# Tuning a helical minibinder against a DsrE family protein

The surface this binder covers belongs to a bacterial DsrE family protein. It is made mostly of loops, with short stretches of helix, and mixes acidic and basic side chains with exposed backbone and a little nonpolar area. The binder is a helical miniprotein of 79 residues.

Target sequence: MRVLLILNRQPYDGTDVTWNALRLAGKLLEKGAVVRIFLMNDAVDLAREETVKPDSYDQDLVAMLKELISKGVPVKVCGTCMARCGIHKGKPYFEGAEKATMNDLVEWVLDSDKVLTF

Starting binder: GKLEYFYRYFEKYANSPDPYLRYYYRRYRRYYRRYRRNPRSKRRRIQAAAALRRLYYYYKYLYDDDPILEEILEFLRRQ

Modelled complex:
């Protein structure tokens, strides 16, 4: 079963939404699902090399995303949203995170059995 | 406090010709004003800090040599 997670929220936004999305991705992997993650809107900040994690947060969301990447989860990041959010060319923030287009998102949506948004 | 200081520092960009700097400042202003009306609210403080963090990332993209950036970074980390 192929599951696409589309993340929209800024990491560390005062909610647990991003944390729970990443936890769900991990659990889906444990159950043998093929998991893909698409970052858009403010969620592109998860792909930053630098991190501004508030001291008040226990969960390191960037580290959680990197762990999923190390387990083979493909991660794509909206290129338009990256530019708008000040993520510069020439320094992809994660090895394993790929700059992507709306056409890439459409391809993944059409190629997934379930599509979940966060 | 620091949220007010940054609100005033960036006020000069409220009508910036850069549409995203303008948008991100105005978003920060909205959350700062909500926080100001109830400064005991941890939720509103966190939301204002999150809006400031977005503004910080974009401002750094445009003006990476402004010393205000280090002040914002230290503030955001302590949240």
């Amino acid at each position: 079963m192929r599951v696409l997670l589309i993340l929209n929220r800024q990491p560390y936004d005062g909610t647990d939404v991003t944390w729970n999305a990443l936890r769900l991705a991990g659990k889906l992997l444990e159950k043998g699902a093929v998991v893909r993650i698409f970052l858009m809107n403010d969620a592109v900040d998860l792909a930053r090399e630098e991190t501004v994690k508030p001291d008040s947060y226990d969960q390191d969301l960037v580290a959680m995303l990197k762990e999923l990447i190390s387990k083979g989860v493909p991660v794509k990041v909206c290129g338009t949203c990256m530019a708008r959010c000040g993520i510069h060319k020439g320094k992809p923030y994660f090895e394993g995170a790929e700059k992507a287009t709306m056409n890439d998102l459409v391809e993944w949506v059409l190629d997934s059995d379930k599509v979940l948004t966060f | 406090g620091k949220l007010e200081y940054f609100y005033r520092y960036f006020e000069k960009y409220a009508n910036s010709p850069d549409p995203y700097l303008r948008y991100y400042y105005r978003r920060y202003r909205r959350y700062y004003r909500r926080y100001r009306r109830n400064p005991r609210s941890k939720r509103r403080r966190i939301q204002a800090a999150a809006a400031l963090r977005r503004l910080y990332y974009y401002y750094k993209y445009l003006y990476d040599d402004d010393p205000i950036l280090e002040e914002i970074l230290e503030f955001l980390r302590r949240q």

Every structure and every effect on binding described here comes from computation, not experiment.

At the start, the binder's helix 3 runs across the site, from target Gln10 and Gly14, past Asp42, Asp45 and Val52, to Gly86 and His88. Helix 2 meets target Asp42 and Arg84, while helix 4 and the tail reach target Val52, Asp55 and Ser56. Each variant is built on the best design so far, the incumbent, and compared with it. All swaps are in the binder.

## Variant 1: R53L + Y61T

Binding after R53L + Y61T is predicted to be about the same. In helix 3, Arg53 donates a hydrogen bond to the backbone of target Tyr12; leucine cannot, and rests against target Val52 instead. Tyr61 covers target Gly86 and His88, whereas the shorter threonine reaches only Gly86. The new nonpolar contact may offset the losses. The starting design stays.

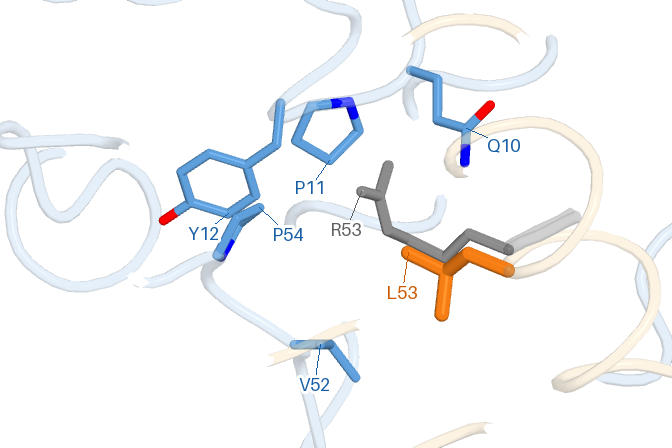
R53L near target Gln10, Tyr12 and Val52, with the old side chain in gray, the new one in orange and target residues in blue. Dashes in these pictures mark polar contacts in a single prediction; some don't hold up in repeat predictions, and the text doesn't count them.

## Variant 2: Y57D

Y57D has a large predicted consequence for complex formation: a loss. Tyr57, in helix 3, lies against target Asp45, Arg48 and Val52. Aspartate removes that broad ring and brings a negative charge near target Asp45 and Glu50, and either could be responsible. The complex can no longer be modelled reliably, and the swap is dropped.

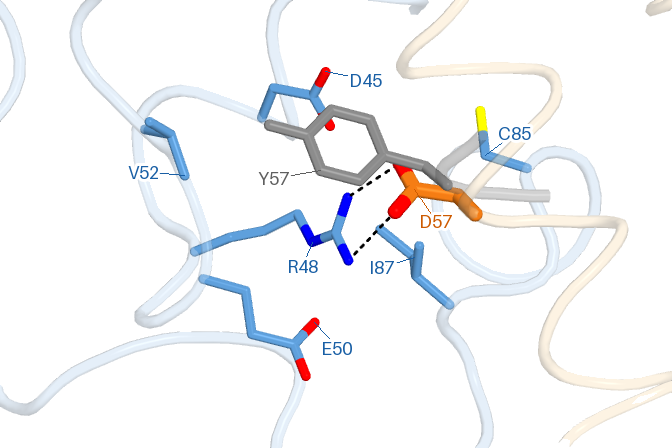
Y57D with target Asp45, Arg48, Glu50 and Val52.

## Variant 3: Y57Q + K60R

Y57Q + K60R is likely a setback for modelled binding. No dependable bound structure emerges, so the new contacts are unknown. Arginine could in principle keep the salt bridge from Lys60, in helix 3, to target Glu50, while glutamine offers no flat face to replace Tyr57. Suspicion falls on the missing ring, although the swaps are not tested apart. Neither is kept.

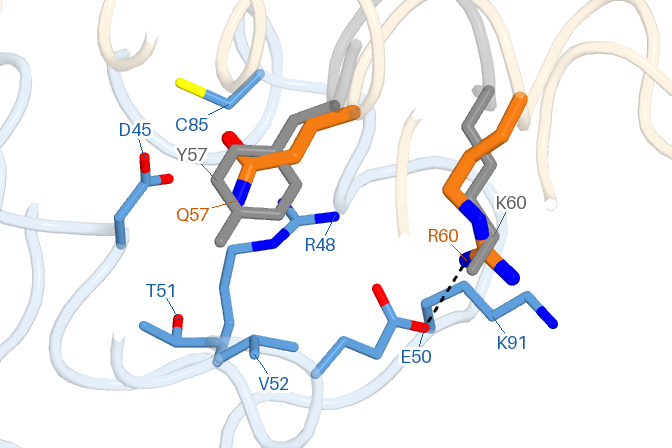
Y57Q + K60R with target Asp45, Arg48, Glu50 and Val52.

## Variant 4: F6Y

F6Y is a predicted gain for binding. Position 6 lies in helix 1, and neither ring there makes lasting contact with the target. Elsewhere, binder Arg53 now leans on target Val52. The added hydroxyl may subtly alter how the helices sit together, but the contacts do not establish a cause. This variant becomes the incumbent.

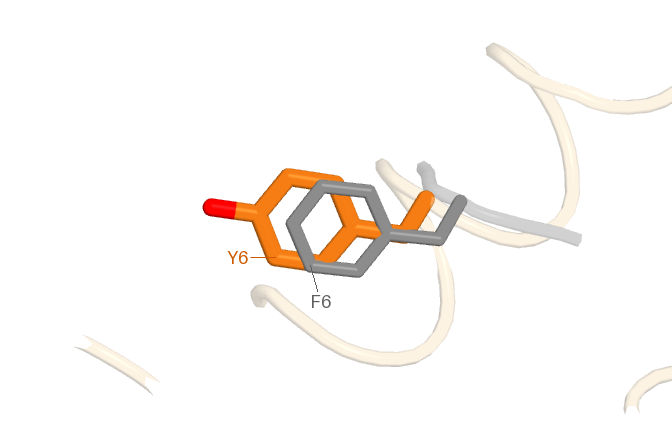
F6Y, with no target residue near enough to be drawn.

## Variant 5: Y58R + L73V

Within the binder, the Y58R + L73V change leaves the predicted affinity for the target essentially unaltered. In helix 3, Tyr58 lies against target Gly86 in the incumbent; arginine instead hydrogen-bonds to the backbone of target Ala83. In helix 4, shortening Leu73 to valine nearly removes a contact with target Val52. Binder Tyr24 also loses its bond to the backbone of target Arg84, while Tyr61 reaches target Lys89. Gains and losses appear to balance, and the incumbent stands.

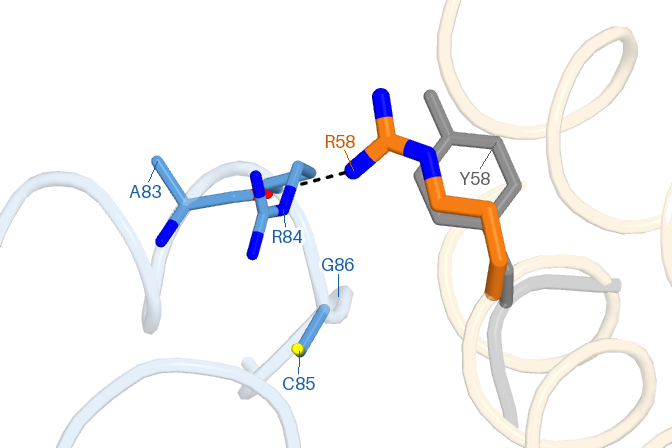
Y58R with target Ala83, Arg84, Cys85 and Gly86.

## Variant 6: A50D

Binding after A50D is predicted to be far weaker. Ala50, in helix 3, hydrogen-bonds through its backbone to target Gln10, which holds the helix close to that loop. Aspartate probably crowds the gap, and its charge may be repelled by target Asp13. The modelled binder finds no trustworthy placement, and alanine is retained.

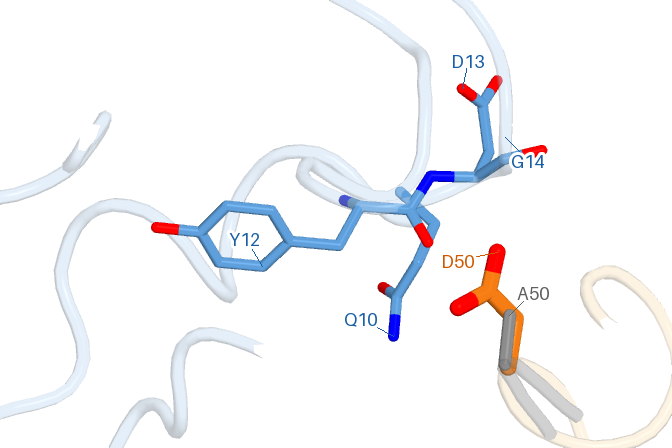
A50D with target Gln10, Tyr12, Asp13 and Gly14.

## Variant 7: A50V + Y57M

For A50V + Y57M, the computed effect on complex formation is a loss. Val50 touches target Asp13 but lacks alanine's backbone bond to Gln10. Met57 keeps the contact with target Arg48, yet gives up Asp45 and Val52, including the hydrogen bond that Tyr57 makes to the Val52 backbone in the incumbent. The binder's tail also loses a backbone bond to target Ser56. Nonpolar character alone seems insufficient, though the blame cannot be divided. Both swaps are discarded.

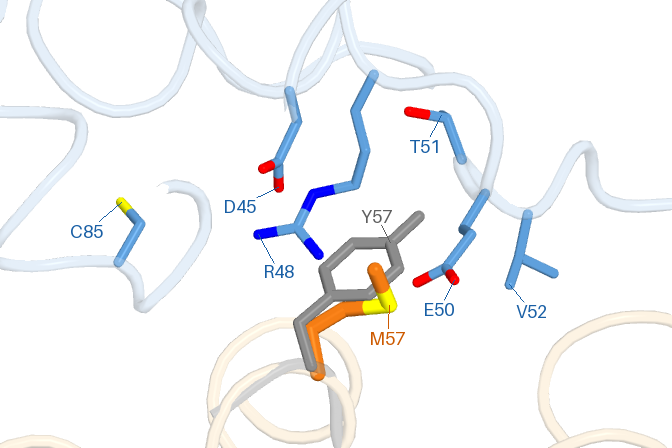
Y57M with target Asp45, Arg48, Glu50 and Val52.

## Variant 8: L76W

L76W is likely a wash in terms of predicted binding. Leu76, in helix 4, only grazes target Val52 and Pro54. Tryptophan settles against both, reaches target Tyr12 and hydrogen-bonds to the Val52 backbone. However, binder Arg53 loses its hold on Tyr12 and Val52, and Tyr57 loses its own bond to that backbone. The large ring seems to take over contacts its neighbours already supply, and it is not adopted.

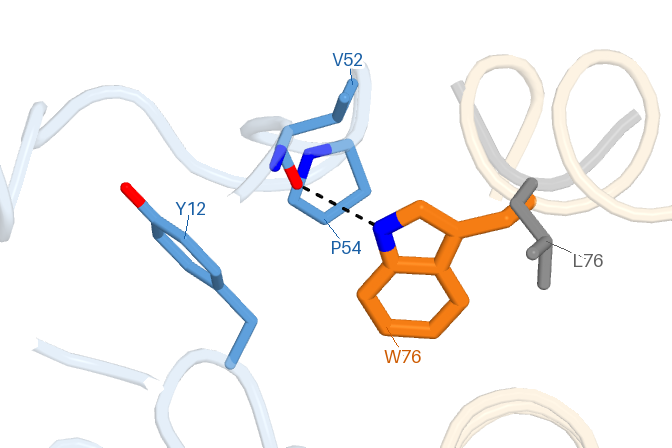
L76W with target Tyr12, Val52 and Pro54.

## Variant 9: Y56D

Y56D is computed to be roughly binding-neutral. Tyr56, in helix 3, just brushes target Val52, and aspartate stays clear of the target. Binder Arg53 and Tyr57 let go of Val52, while Arg77 moves against it. The same substitution is very costly at position 57, so the tolerance here probably reflects a place at the rim of the interface. The incumbent is unchanged.

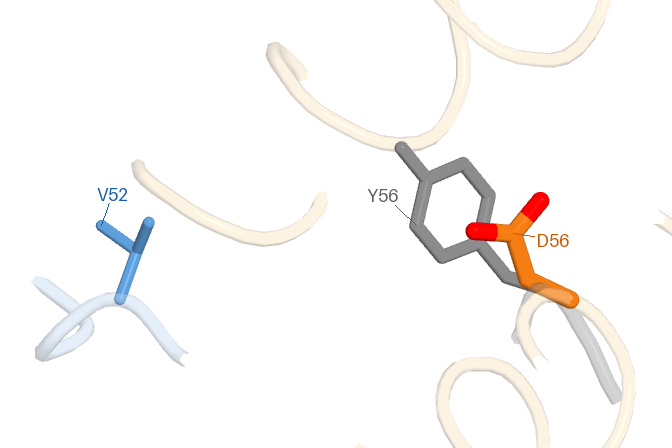
Y56D with target Val52.

## Variant 10: A50L + R53Y

The A50L + R53Y change decreases the binder's predicted affinity for the target. Leu50 preserves the backbone bond to target Gln10 and presses against Gln10 and Asp13. Tyr53 still meets target Val52 but lacks arginine's bonds to the backbone of Pro11 and Tyr12. Farther off, binder Arg27 loses its salt bridge to target Asp42, and Tyr57 loses both Asp45 and its bond to Val52. The added bulk may shift helix 3 in its seat. The pair is set aside.

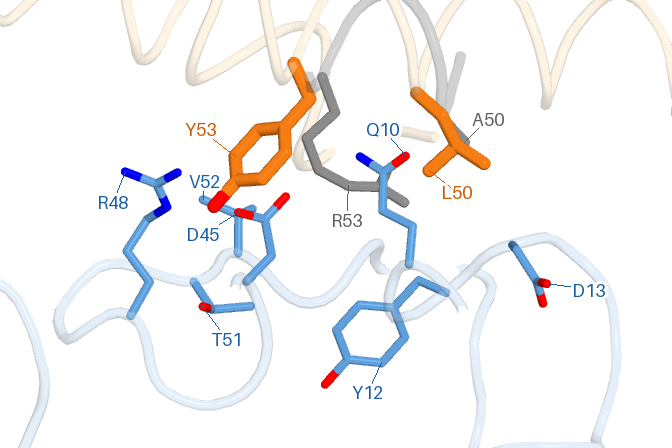
A50L + R53Y with target Gln10, Tyr12, Asp13 and Val52.

## Variant 11: A50M + R53Y

Binding after A50M + R53Y is expected to be weaker. Flexible Met50 keeps the bond to target Gln10 and lies along Gln10 and Tyr12. Tyr53 trades arginine's bonds to target Pro11 and Tyr12 for one to the Val52 backbone, while binder Tyr57 leaves Asp45 and Val52 and bonds to the backbone of Glu50. Disturbing Tyr57 is a plausible cost in this variant and the previous one, but since both carry R53Y, position 50 cannot be singled out. The incumbent remains.

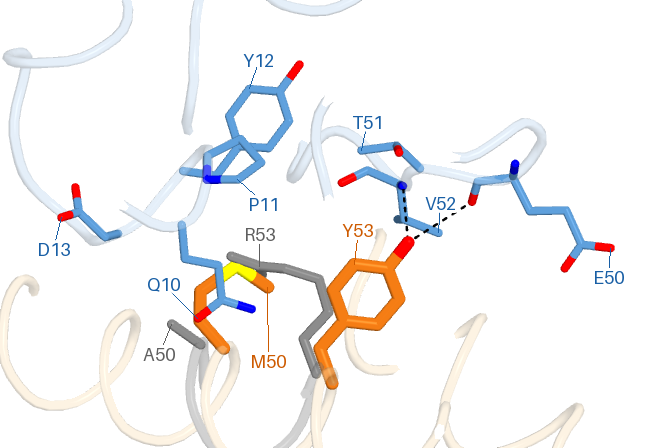
A50M + R53Y with target Gln10, Pro11, Tyr12 and Val52.

## Variant 12: E11K + L69I

E11K + L69I makes no appreciable difference to modelled complex formation. Position 11, in helix 1, and position 69, in helix 4, are away from the target before and after. A charge reversal and a change in branching there appear to go unnoticed at the interface. Neither is carried forward.

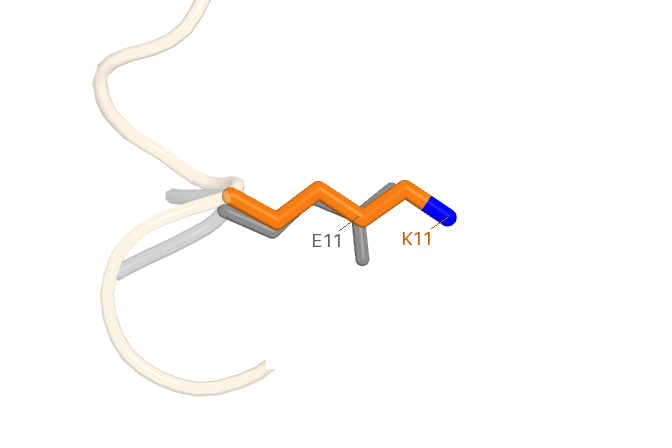
E11K, with no target residue within drawing range.

## Variant 13: Y24H + R53N

Y24H + R53N is likely an improvement in predicted binding. In helix 2, histidine keeps Tyr24's hydrogen bond to the backbone of target Arg84 with a smaller ring and less surface contact. Asn53 gives up arginine's bonds to target Pro11 and Tyr12 and only skims Gln10 and Val52. Meanwhile, binder Tyr20 gains target Ala83, and Arg54 exchanges contact with target Cys85 for Gln10. Smaller side chains may let the helices settle better, though neither swap can be credited alone. Both enter the incumbent.

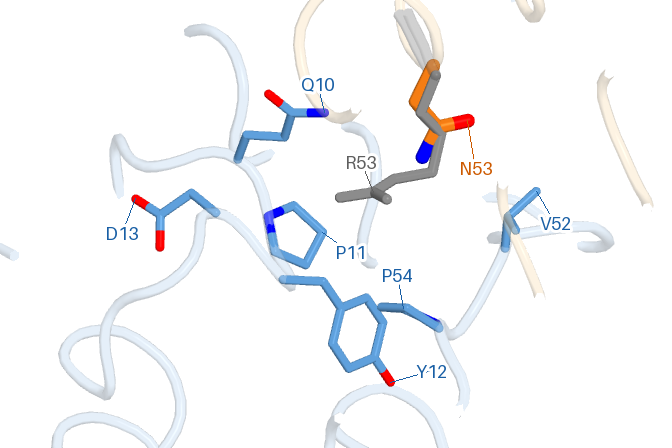
R53N with target Gln10, Pro11, Tyr12 and Val52.

## Variant 14: K12R

K12R is predicted to be binding-neutral. It preserves a positive charge in the loop after helix 1, where neither side chain engages the target, so there is little for it to change. Lysine stays.

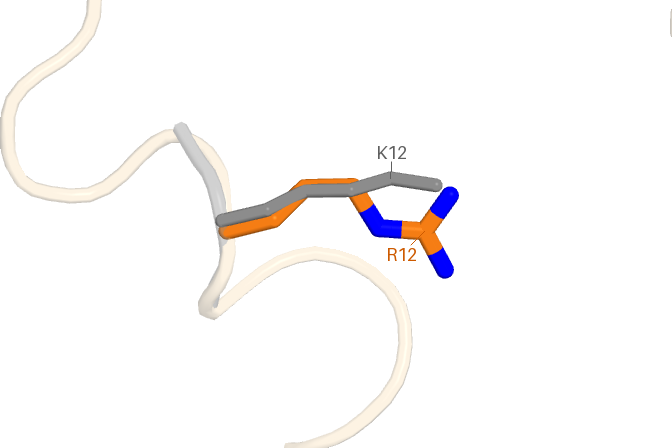
K12R, with no target residue close enough to appear.

## Variant 15: Y7D + Y9F

Within the binder, the Y7D + Y9F change increases the computed affinity for the target. Both positions lie in helix 1 and remain out of steady reach of the target, so contacts do not explain the gain. Aspartate might temper the binder's strong positive charge, or phenylalanine might fit better within the fold, but these are conjectures. The pair joins the incumbent.

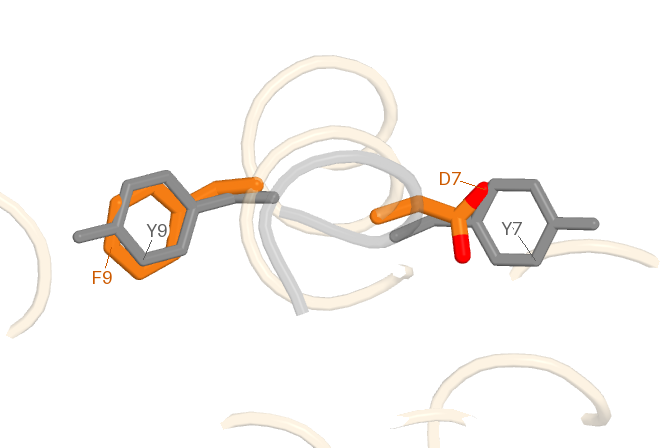
Y7D + Y9F, with no target residue nearby to show.

## Variant 16: A50R + L76H

Binding after A50R + L76H is predicted to be much weaker, and no credible complex is obtained. Ala50 bonds through its backbone to target Gln10, while Leu76 only lightly meets target Val52 and Pro54. Since position 76 accepts tryptophan and every variant that enlarges position 50 fares worse, crowding by arginine is the likelier cause, although histidine is not tested alone. The incumbent holds.

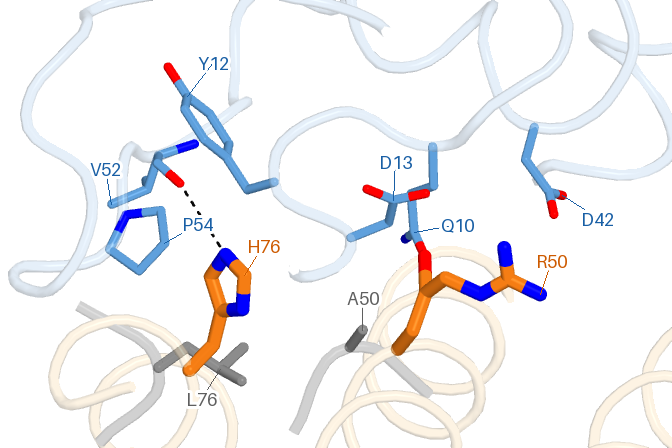
A50R + L76H with target Gln10, Tyr12, Asp13, Val52 and Pro54.

## The final design

The best design is variant 15, which carries F6Y + Y7D + Y9F + Y24H + R53N. It is predicted to bind far better than the start, with a confidently modelled interface.

Final binder: GKLEYYDRFFEKYANSPDPYLRYHYRRYRRYYRRYRRNPRSKRRRIQAAAALNRLYYYYKYLYDDDPILEEILEFLRRQ

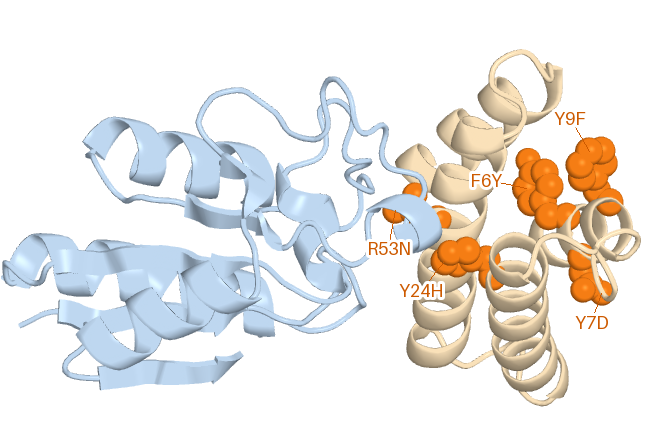
The final complex, with the target in pale blue, the binder in pale orange and side chains that differ from the start as orange spheres.

## What this target wants from a binder

The predictions favor an interface centred on the binder's helix 3. Position 57 prefers tyrosine, whose ring spans target Asp45, Arg48 and Val52 and whose hydroxyl can bond to the Val52 backbone. Position 50 prefers a small residue, alanine, with its backbone bonded to target Gln10. Aspartate at either position is the clearest thing to avoid, and every other replacement there, always tested with a second swap, also does worse.

Positive side chains meet the target's acids: Arg54 pairs with Asp42 and Asp45, despite the like charge of nearby Arg48, and Lys60 pairs with Glu50. Neither is varied alone. Around them, binder Tyr20, Tyr58 and Tyr61 cover the target from Ala83 to His88, Leu73 rests on Val52, and the backbone of Arg77 and Gln79 bonds to Asp55 and Ser56.

The modelled results also favor compact polar residues at binder positions 24 and 53, histidine and asparagine taken together, and give no support to enlarging positions 50 and 53 at once. Extra contact around target Val52 brings no predicted benefit when it displaces existing bonds. Finally, helix 1 deserves attention even though it stays off the target: the predictions favor Tyr6, and Asp7 with Phe9, for reasons the contacts leave open.